# Substitutions in a minibinder against a YtkA-like domain

The target was a YtkA-like domain-containing protein from a Planctomycetota bacterium.

Target sequence: MLLIVFGALASCQSPLPLLRFPSGQAPLNEIFSFEVELVDGPAESVSVNADMPAHGHGMITEPVVIKIDETHYRVDGMMLHMPGYWEIYVEVSRNGQSERFMVPLTLEAWQ

Starting binder: MSERYPIIKPSADPRELTVKLPKYFDEEGREELKNGLRILMKNPVYREAAEAYARENGLLEELQ

The two are predicted to dock like this:
Amino acid sequence: MLLIVFGALASCQSPLPLLRFPSGQAPLNEIFSFEVELVDGPAESVSVNADMPAHGHGMITEPVVIKIDETHYRVDGMMLHMPGYWEIYVEVSRNGQSERFMVPLTLEAWQ
Amino acid sequence: MSERYPIIKPSADPRELTVKLPKYFDEEGREELKNGLRILMKNPVYREAAEAYARENGLLEELQ
Repeated sequence: MLLIVFGALASCQSPLPLLRFPSGQAPLNEIFSFEVELVDGPAESVSVNADMPAHGHGMITEPVVIKIDETHYRVDGMMLHMPGYWEIYVEVSRNGQSERFMVPLTLEAWQ
Repeated sequence: MSERYPIIKPSADPRELTVKLPKYFDEEGREELKNGLRILMKNPVYREAAEAYARENGLLEELQ
């Protein structure tokens, strides 16, 4: 008797949206764009923001989210203007309900 | 929303730039705005709009 144990269910976490930065990372002290790809199906809308919890303030800019298709969004006008620990928040609305994802990010100081 | 700091809002037309000022726009908020404008001016897409805003609001010389 051969029992095949398939461990394909090792993934227990909610799938985070994929964040794609053109340079491979979020730049410091630049206005930039990045893309969000939804891996868990289409959404009605996506919003993006960021802040630094230790400093009690967010970005100088309010980014603009542009829908490319049902699962791809471009985010323009991001500005991470201080080195240190940031949290990027992605809020995805589906079927009248929203789900908030947090992506931690640390920017190294230059100069 | 931002209750203490200005918020720069880029638009779909990069020649247009909106700034929402806080109710109490103090010196710290003014320095944050100038820093944001300096960063925008380094990007050729936003440079013209940021310079125009700075000129119209008497900030251009302060951005040195």

All structures here were predicted, and every binding outcome was computed from their interfaces rather than measured.

## The binder strand beside target Ile60 to Glu62

The first variant changed binder Ile7 to Thr and Pro10 to Glu, and was predicted to bind far more weakly. Ile7 had rested against target Glu62, while Pro10 grazed Glu62, Val64 and Gly77. The variant had no reliable placement, so its contacts were unknown. A new negative charge near Glu62 could have contributed. Both substitutions were dropped.

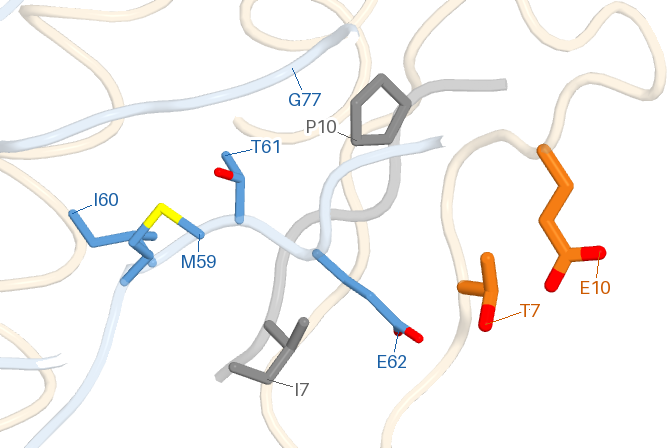
Ile7 to Thr and Pro10 to Glu, overlaid on the parent pose near target Ile60, Glu62 and Gly77, with old side chains gray, new ones orange and target residues blue. Each close-up shows one of several predicted models, with close polar atoms joined by dashes; the text counts only contacts that most of the models share.

Pairing Ile7 to Thr with Pro6 to Ile also made the modelled interaction much weaker, and left the binding position uncertain. Binder Pro6 had brushed target Ile60 from the loop before the strand. Replacing proline frees the backbone, and threonine is more polar than isoleucine, so either could have unsettled this segment.

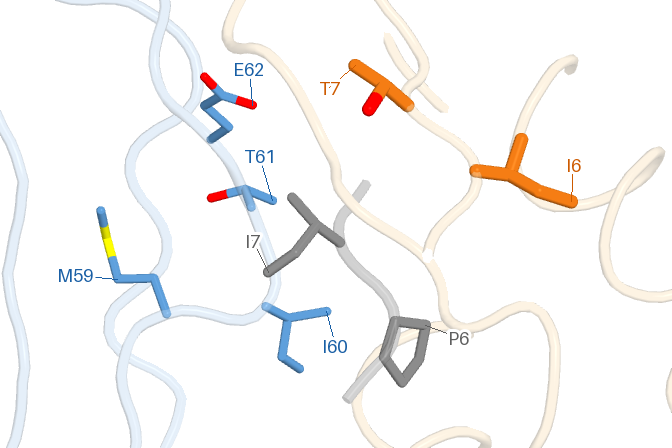
Ile7 to Thr and Pro6 to Ile, overlaid on the parent pose beside target Met59 to Glu62.

Ile8 to Met with Glu32 to Met was predicted to diminish binding sharply. Binder Ile8 had formed backbone hydrogen bonds with target Ile60 and Glu62 and lain against Ile60 and Thr61; Glu32, in the first helix, had hydrogen-bonded to target His81. No dependable pose remained. Methionine lacks the beta branching that favors strands, which may have mattered at position 8.

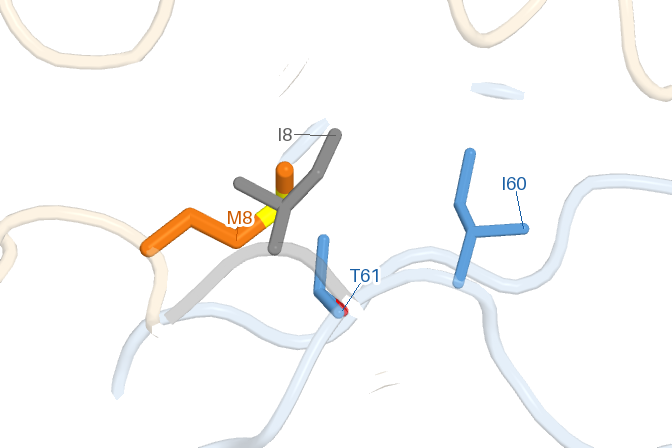
Ile8 to Met beside target Ile60 and Thr61.

With Ile7 to Val and Gly36 to Ile, the binder was predicted to bind much more weakly and could not be placed with confidence. Valine only shortened the side chain that had met target Glu62. Gly36, however, lay where the helix skimmed target Ile60 and Met79, so isoleucine may have lacked room. The starting design remained the parent sequence.

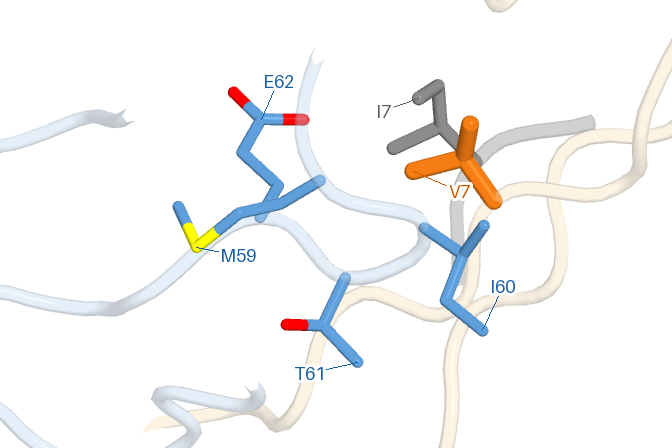
Ile7 to Val beside target Met59 to Glu62.

## The first helix facing target Asn29, Met79 and His81

Met1 to Gln together with Asn35 to His was predicted to boost binding. Binder Asn35 had only grazed target His81, whereas His35 lay against it and hydrogen-bonded to both its backbone and target Asn29. The ring offered a broad surface along with polar atoms, plausibly suiting this spot. Gln1 gained a faint touch on target Gly56 and His57, and binder Ile7 lost its Glu62 contact. Both substitutions entered the parent sequence.

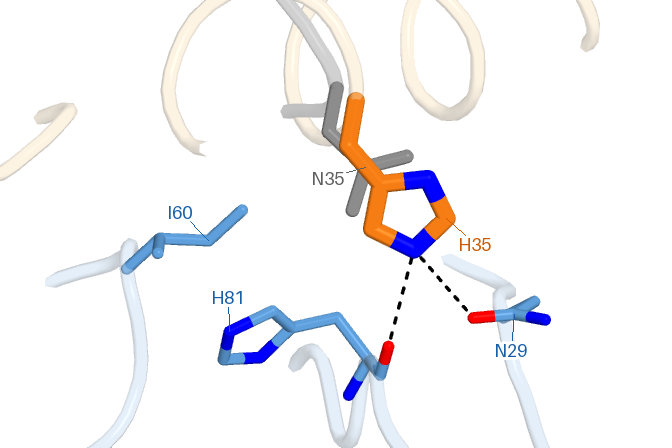
Asn35 to His near target Asn29, Ile60 and His81.

The modelled interaction became far weaker with Ile39 to Pro and Tyr46 to Leu. Binder Ile39 had covered target Asn29, Glu30 and Met79, and Tyr46, in the second helix, had leaned on target Ile31. No trustworthy pose emerged. Proline disrupts helices and leucine is smaller than tyrosine, so both substitutions could have hurt.

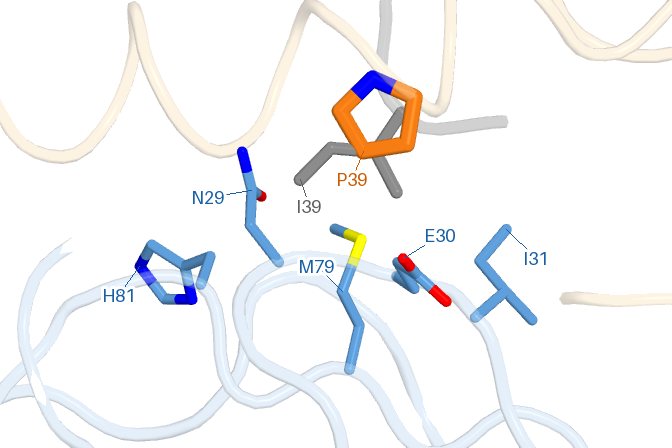
Ile39 to Pro near target Asn29, Glu30, Ile31 and Met79.

Ile8 to Met, now combined with Gly36 to Ser, was predicted to diminish binding greatly, with no convincing placement. This altered both the binder residue paired with target Ile60 and Glu62 and the close approach to target Met79. Serine is small, but the pairing left its own effect unresolved.

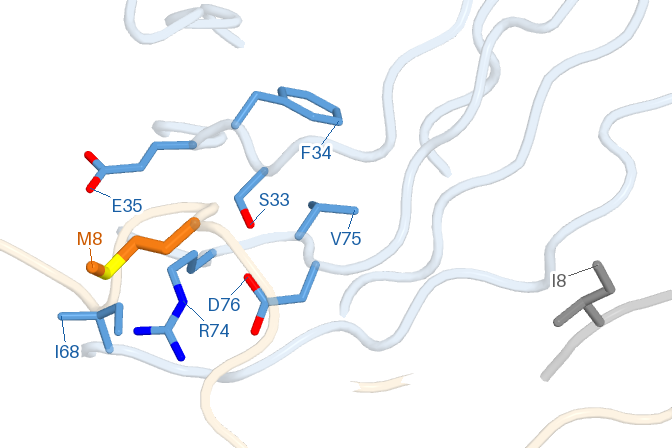
Ile8 to Met, overlaid on the parent pose, with target Ser33, Phe34, Glu35 and Asp76 among the residues drawn.

A variant carrying Glu32 to Leu and Met41 to Leu was predicted to bind more tightly. Binder position 32 exchanged its hydrogen bond to target His81 for light contact with Ile60 and His81, so that bond appeared dispensable. Position 41 had no consistent target contact before or after. The contacts did not explain the gain, though leucine may have supported the helix. Both substitutions were kept.

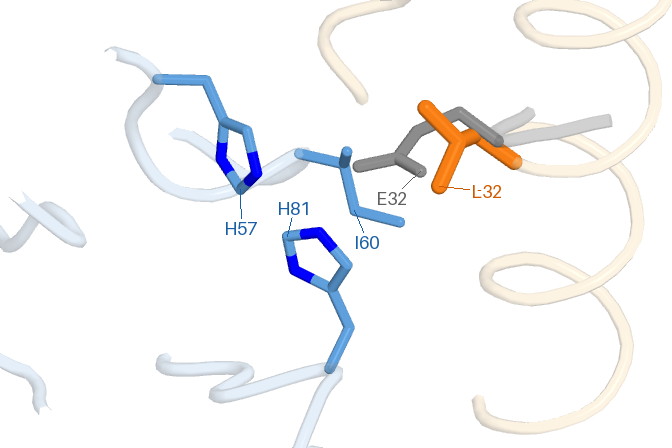
Glu32 to Leu near target His57, Ile60 and His81.

Gly36 to Trp plus Asn43 to Met left the modelled interaction much weaker and the pose unresolved. Tryptophan put a very large ring where glycine had approached target Ile60 and Met79, probably crowding them. Binder Asn43, in the loop after the helix, had contacted target Ile31 and hydrogen-bonded to its backbone, a bond methionine's side chain is poorly equipped to replace.

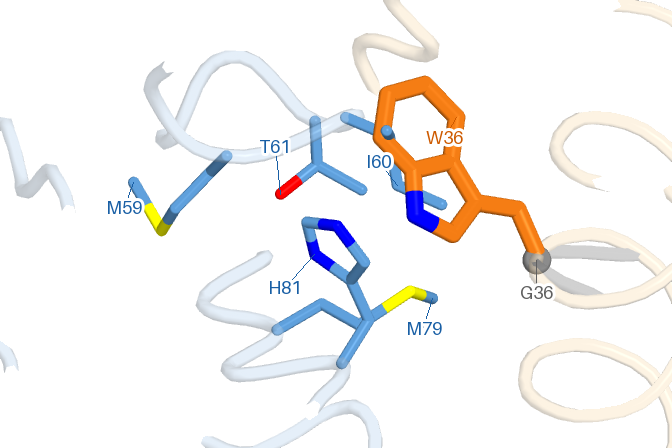
Gly36 to Trp, overlaid on the parent pose near target Ile60, Met79 and His81.

## Strand positions 8 to 10 and target Glu62

After Ile8 to Ala and Pro10 to Tyr, the binder was predicted to bind far more weakly. It shifted, and neither position kept a steady target contact. Gone were position 8's backbone bonds, binder Tyr5's contact with target His57 and binder Lys9's salt bridge to target Glu62. Alanine can form the same backbone bonds, so the isoleucine side chain may have helped hold the strand in place.

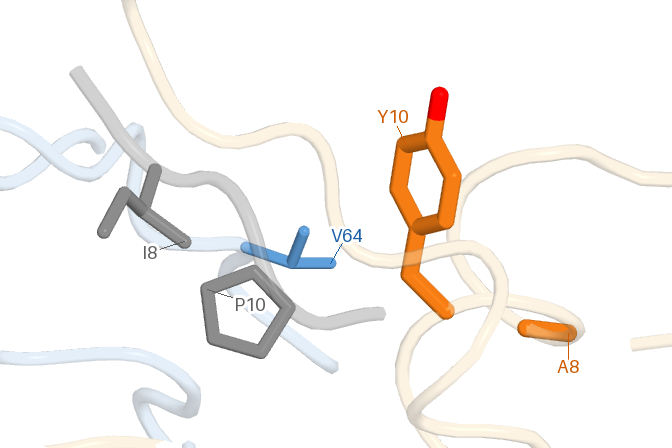
Ile8 to Ala and Pro10 to Tyr near target Val64, with the old binder overlaid on the new pose.

Combining Ile8 to Ala with Lys9 to Leu was likewise predicted to diminish binding severely, and yielded no credible pose. Binder Lys9 had lain along target Glu62 and paired with its charge, which leucine cannot do, while alanine again favored the strand less than isoleucine. The parent sequence stayed unchanged.

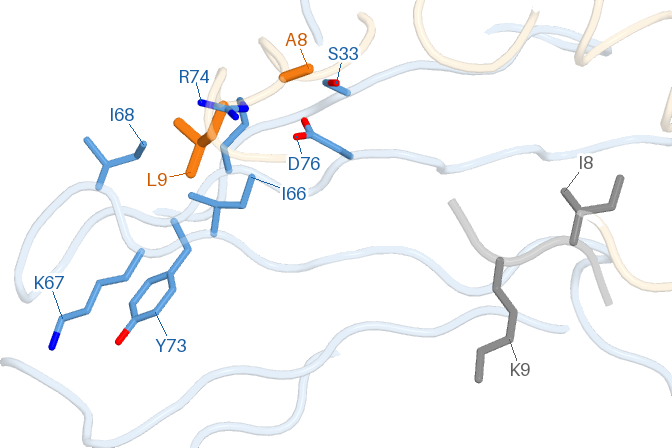
Ile8 to Ala and Lys9 to Leu, overlaid on the parent pose, with target Ile66, Arg74 and Asp76 among the residues drawn.

## The target's Ile31 patch and the binder loops

The modelled interaction grew stronger with Pro14 to Ala and Leu40 to Met. Binder position 14, in a loop, made no lasting target contact either way. Met40 sat against target Ile31 and Met79, as leucine had, and binder Tyr46 gained a hydrogen bond to the backbone of target Gly77. Flexible methionine may have fitted this nonpolar patch better, though its effect was not isolated. Both were carried forward.

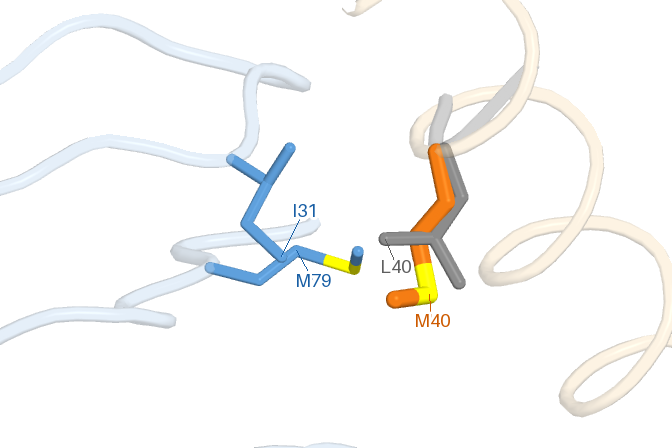
Leu40 to Met against target Ile31 and Met79.

Ser11 to Tyr with Met40 to Ile was predicted to diminish binding substantially. Ile40 only skimmed target Ile31 and Met79, and Tyr11 lost serine's light touch on target Val64. The binder moved, its Tyr5 leaving target His57 and Gly58 and its Ile7 leaving Glu62, a contact the parent sequence had regained. Beta-branched isoleucine may have reached the patch less well than leucine or methionine.

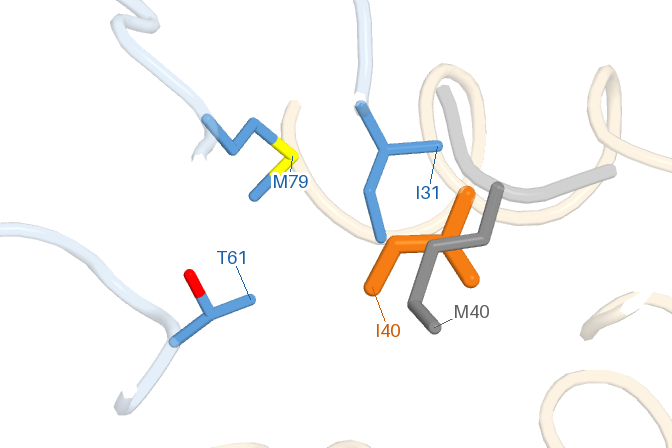
Met40 to Ile near target Ile31, Thr61 and Met79.

Changing Pro6 to Ile and Asn43 to Ala made the modelled interaction far weaker. Ala43 lost the hydrogen bond to target Ile31's backbone and retained only slight contact, while Ile6 no longer reached target Ile60. In the shifted pose, binder Lys20 met target Glu62 and binder Leu32 met Ile60, but these apparently could not offset the accompanying loss of the binder's Tyr5 and Ile7 contacts.

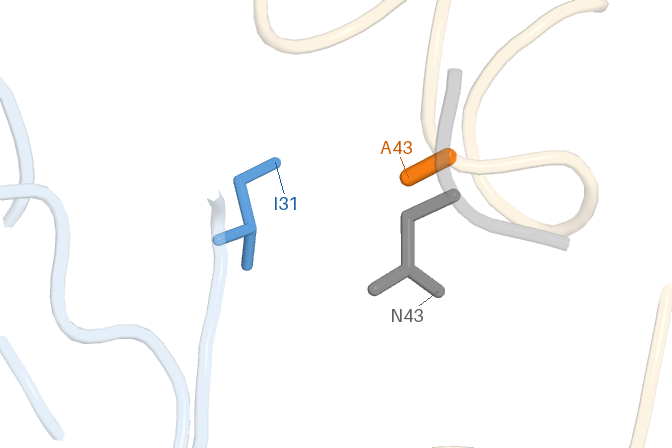
Asn43 to Ala beside target Ile31.

A variant with Ile8 to Met and Gly36 to Lys was predicted to bind much more weakly, and its placement was uncertain. Binder Ile8 had held the backbone pairing and rested on target Thr61. Lysine brought bulk and charge toward nonpolar target Ile60 and Met79, a likely mismatch, but either substitution could have been responsible.

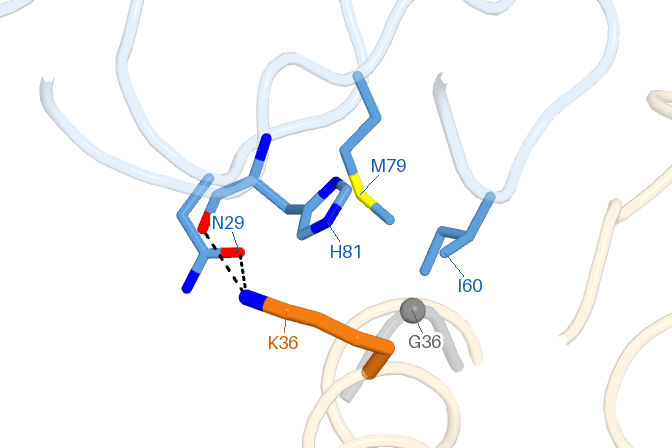
Gly36 to Lys near target Asn29, Ile60, Met79 and His81.

Tyr5 to Trp with Pro10 to Tyr left predicted binding essentially unchanged. Binder Trp5 kept contact with target His57 and added Ile60, but lost tyrosine's hydrogen bond to the Gly58 backbone. Tyr10 just brushed target Val64, and binder Ile8 lost contact with target Thr61. Tolerance of Tyr10 here suggested that Ala8 had been the larger problem in their earlier pairing. Neither substitution was kept.

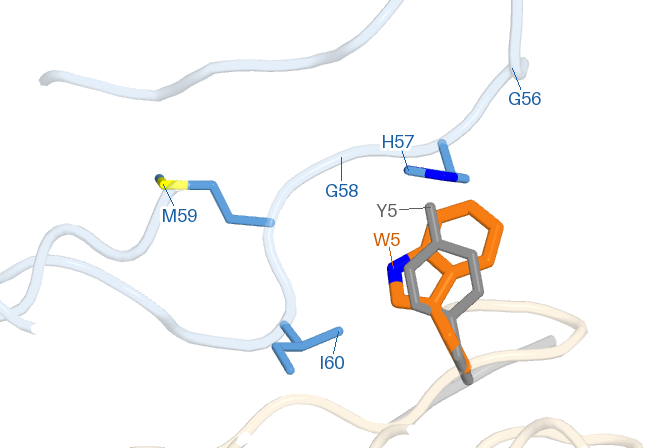
Tyr5 to Trp near target Gly56 to Ile60.

## What this target wants from a binder

The best design carried Met1 to Gln, Pro14 to Ala, Glu32 to Leu, Asn35 to His, Leu40 to Met and Met41 to Leu. It was predicted to bind far more tightly than the starting binder, with a confidently modelled interface.

Final binder: QSERYPIIKPSADARELTVKLPKYFDEEGRELLKHGLRIMLKNPVYREAAEAYARENGLLEELQ

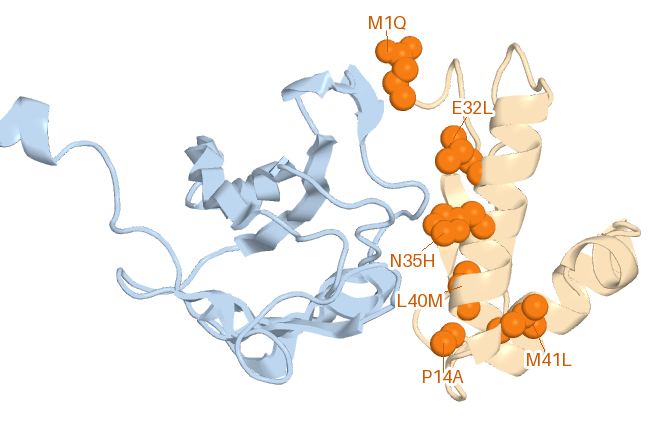
The final complex, with the target pale blue, the binder pale orange and side chains that differ from the start as orange spheres.

The predictions favored a binder strand paired with the backbone of target Ile60 and Glu62, with isoleucines at 7 and 8 and Lys9 alongside Glu62. An aromatic residue at binder position 5 suited target His57.

On the helical side, they favored a hydrogen-bonding ring, His35, against target Asn29 and His81, and nonpolar Ile39 and Met40 over target Ile31 and Met79. Binder Asn43 and Tyr46 supplied hydrogen bonds to the backbone of target Ile31 and Gly77, respectively.

The predictions argued against replacing binder Pro6, Ile7, Ile8, Gly36 or Asn43, adding any side chain at 36, and placing proline at 39 or isoleucine at 40. Because substitutions always came in pairs, these preferences remained inferences, best supported at positions 8 and 36, where varied replacements all accompanied large predicted losses.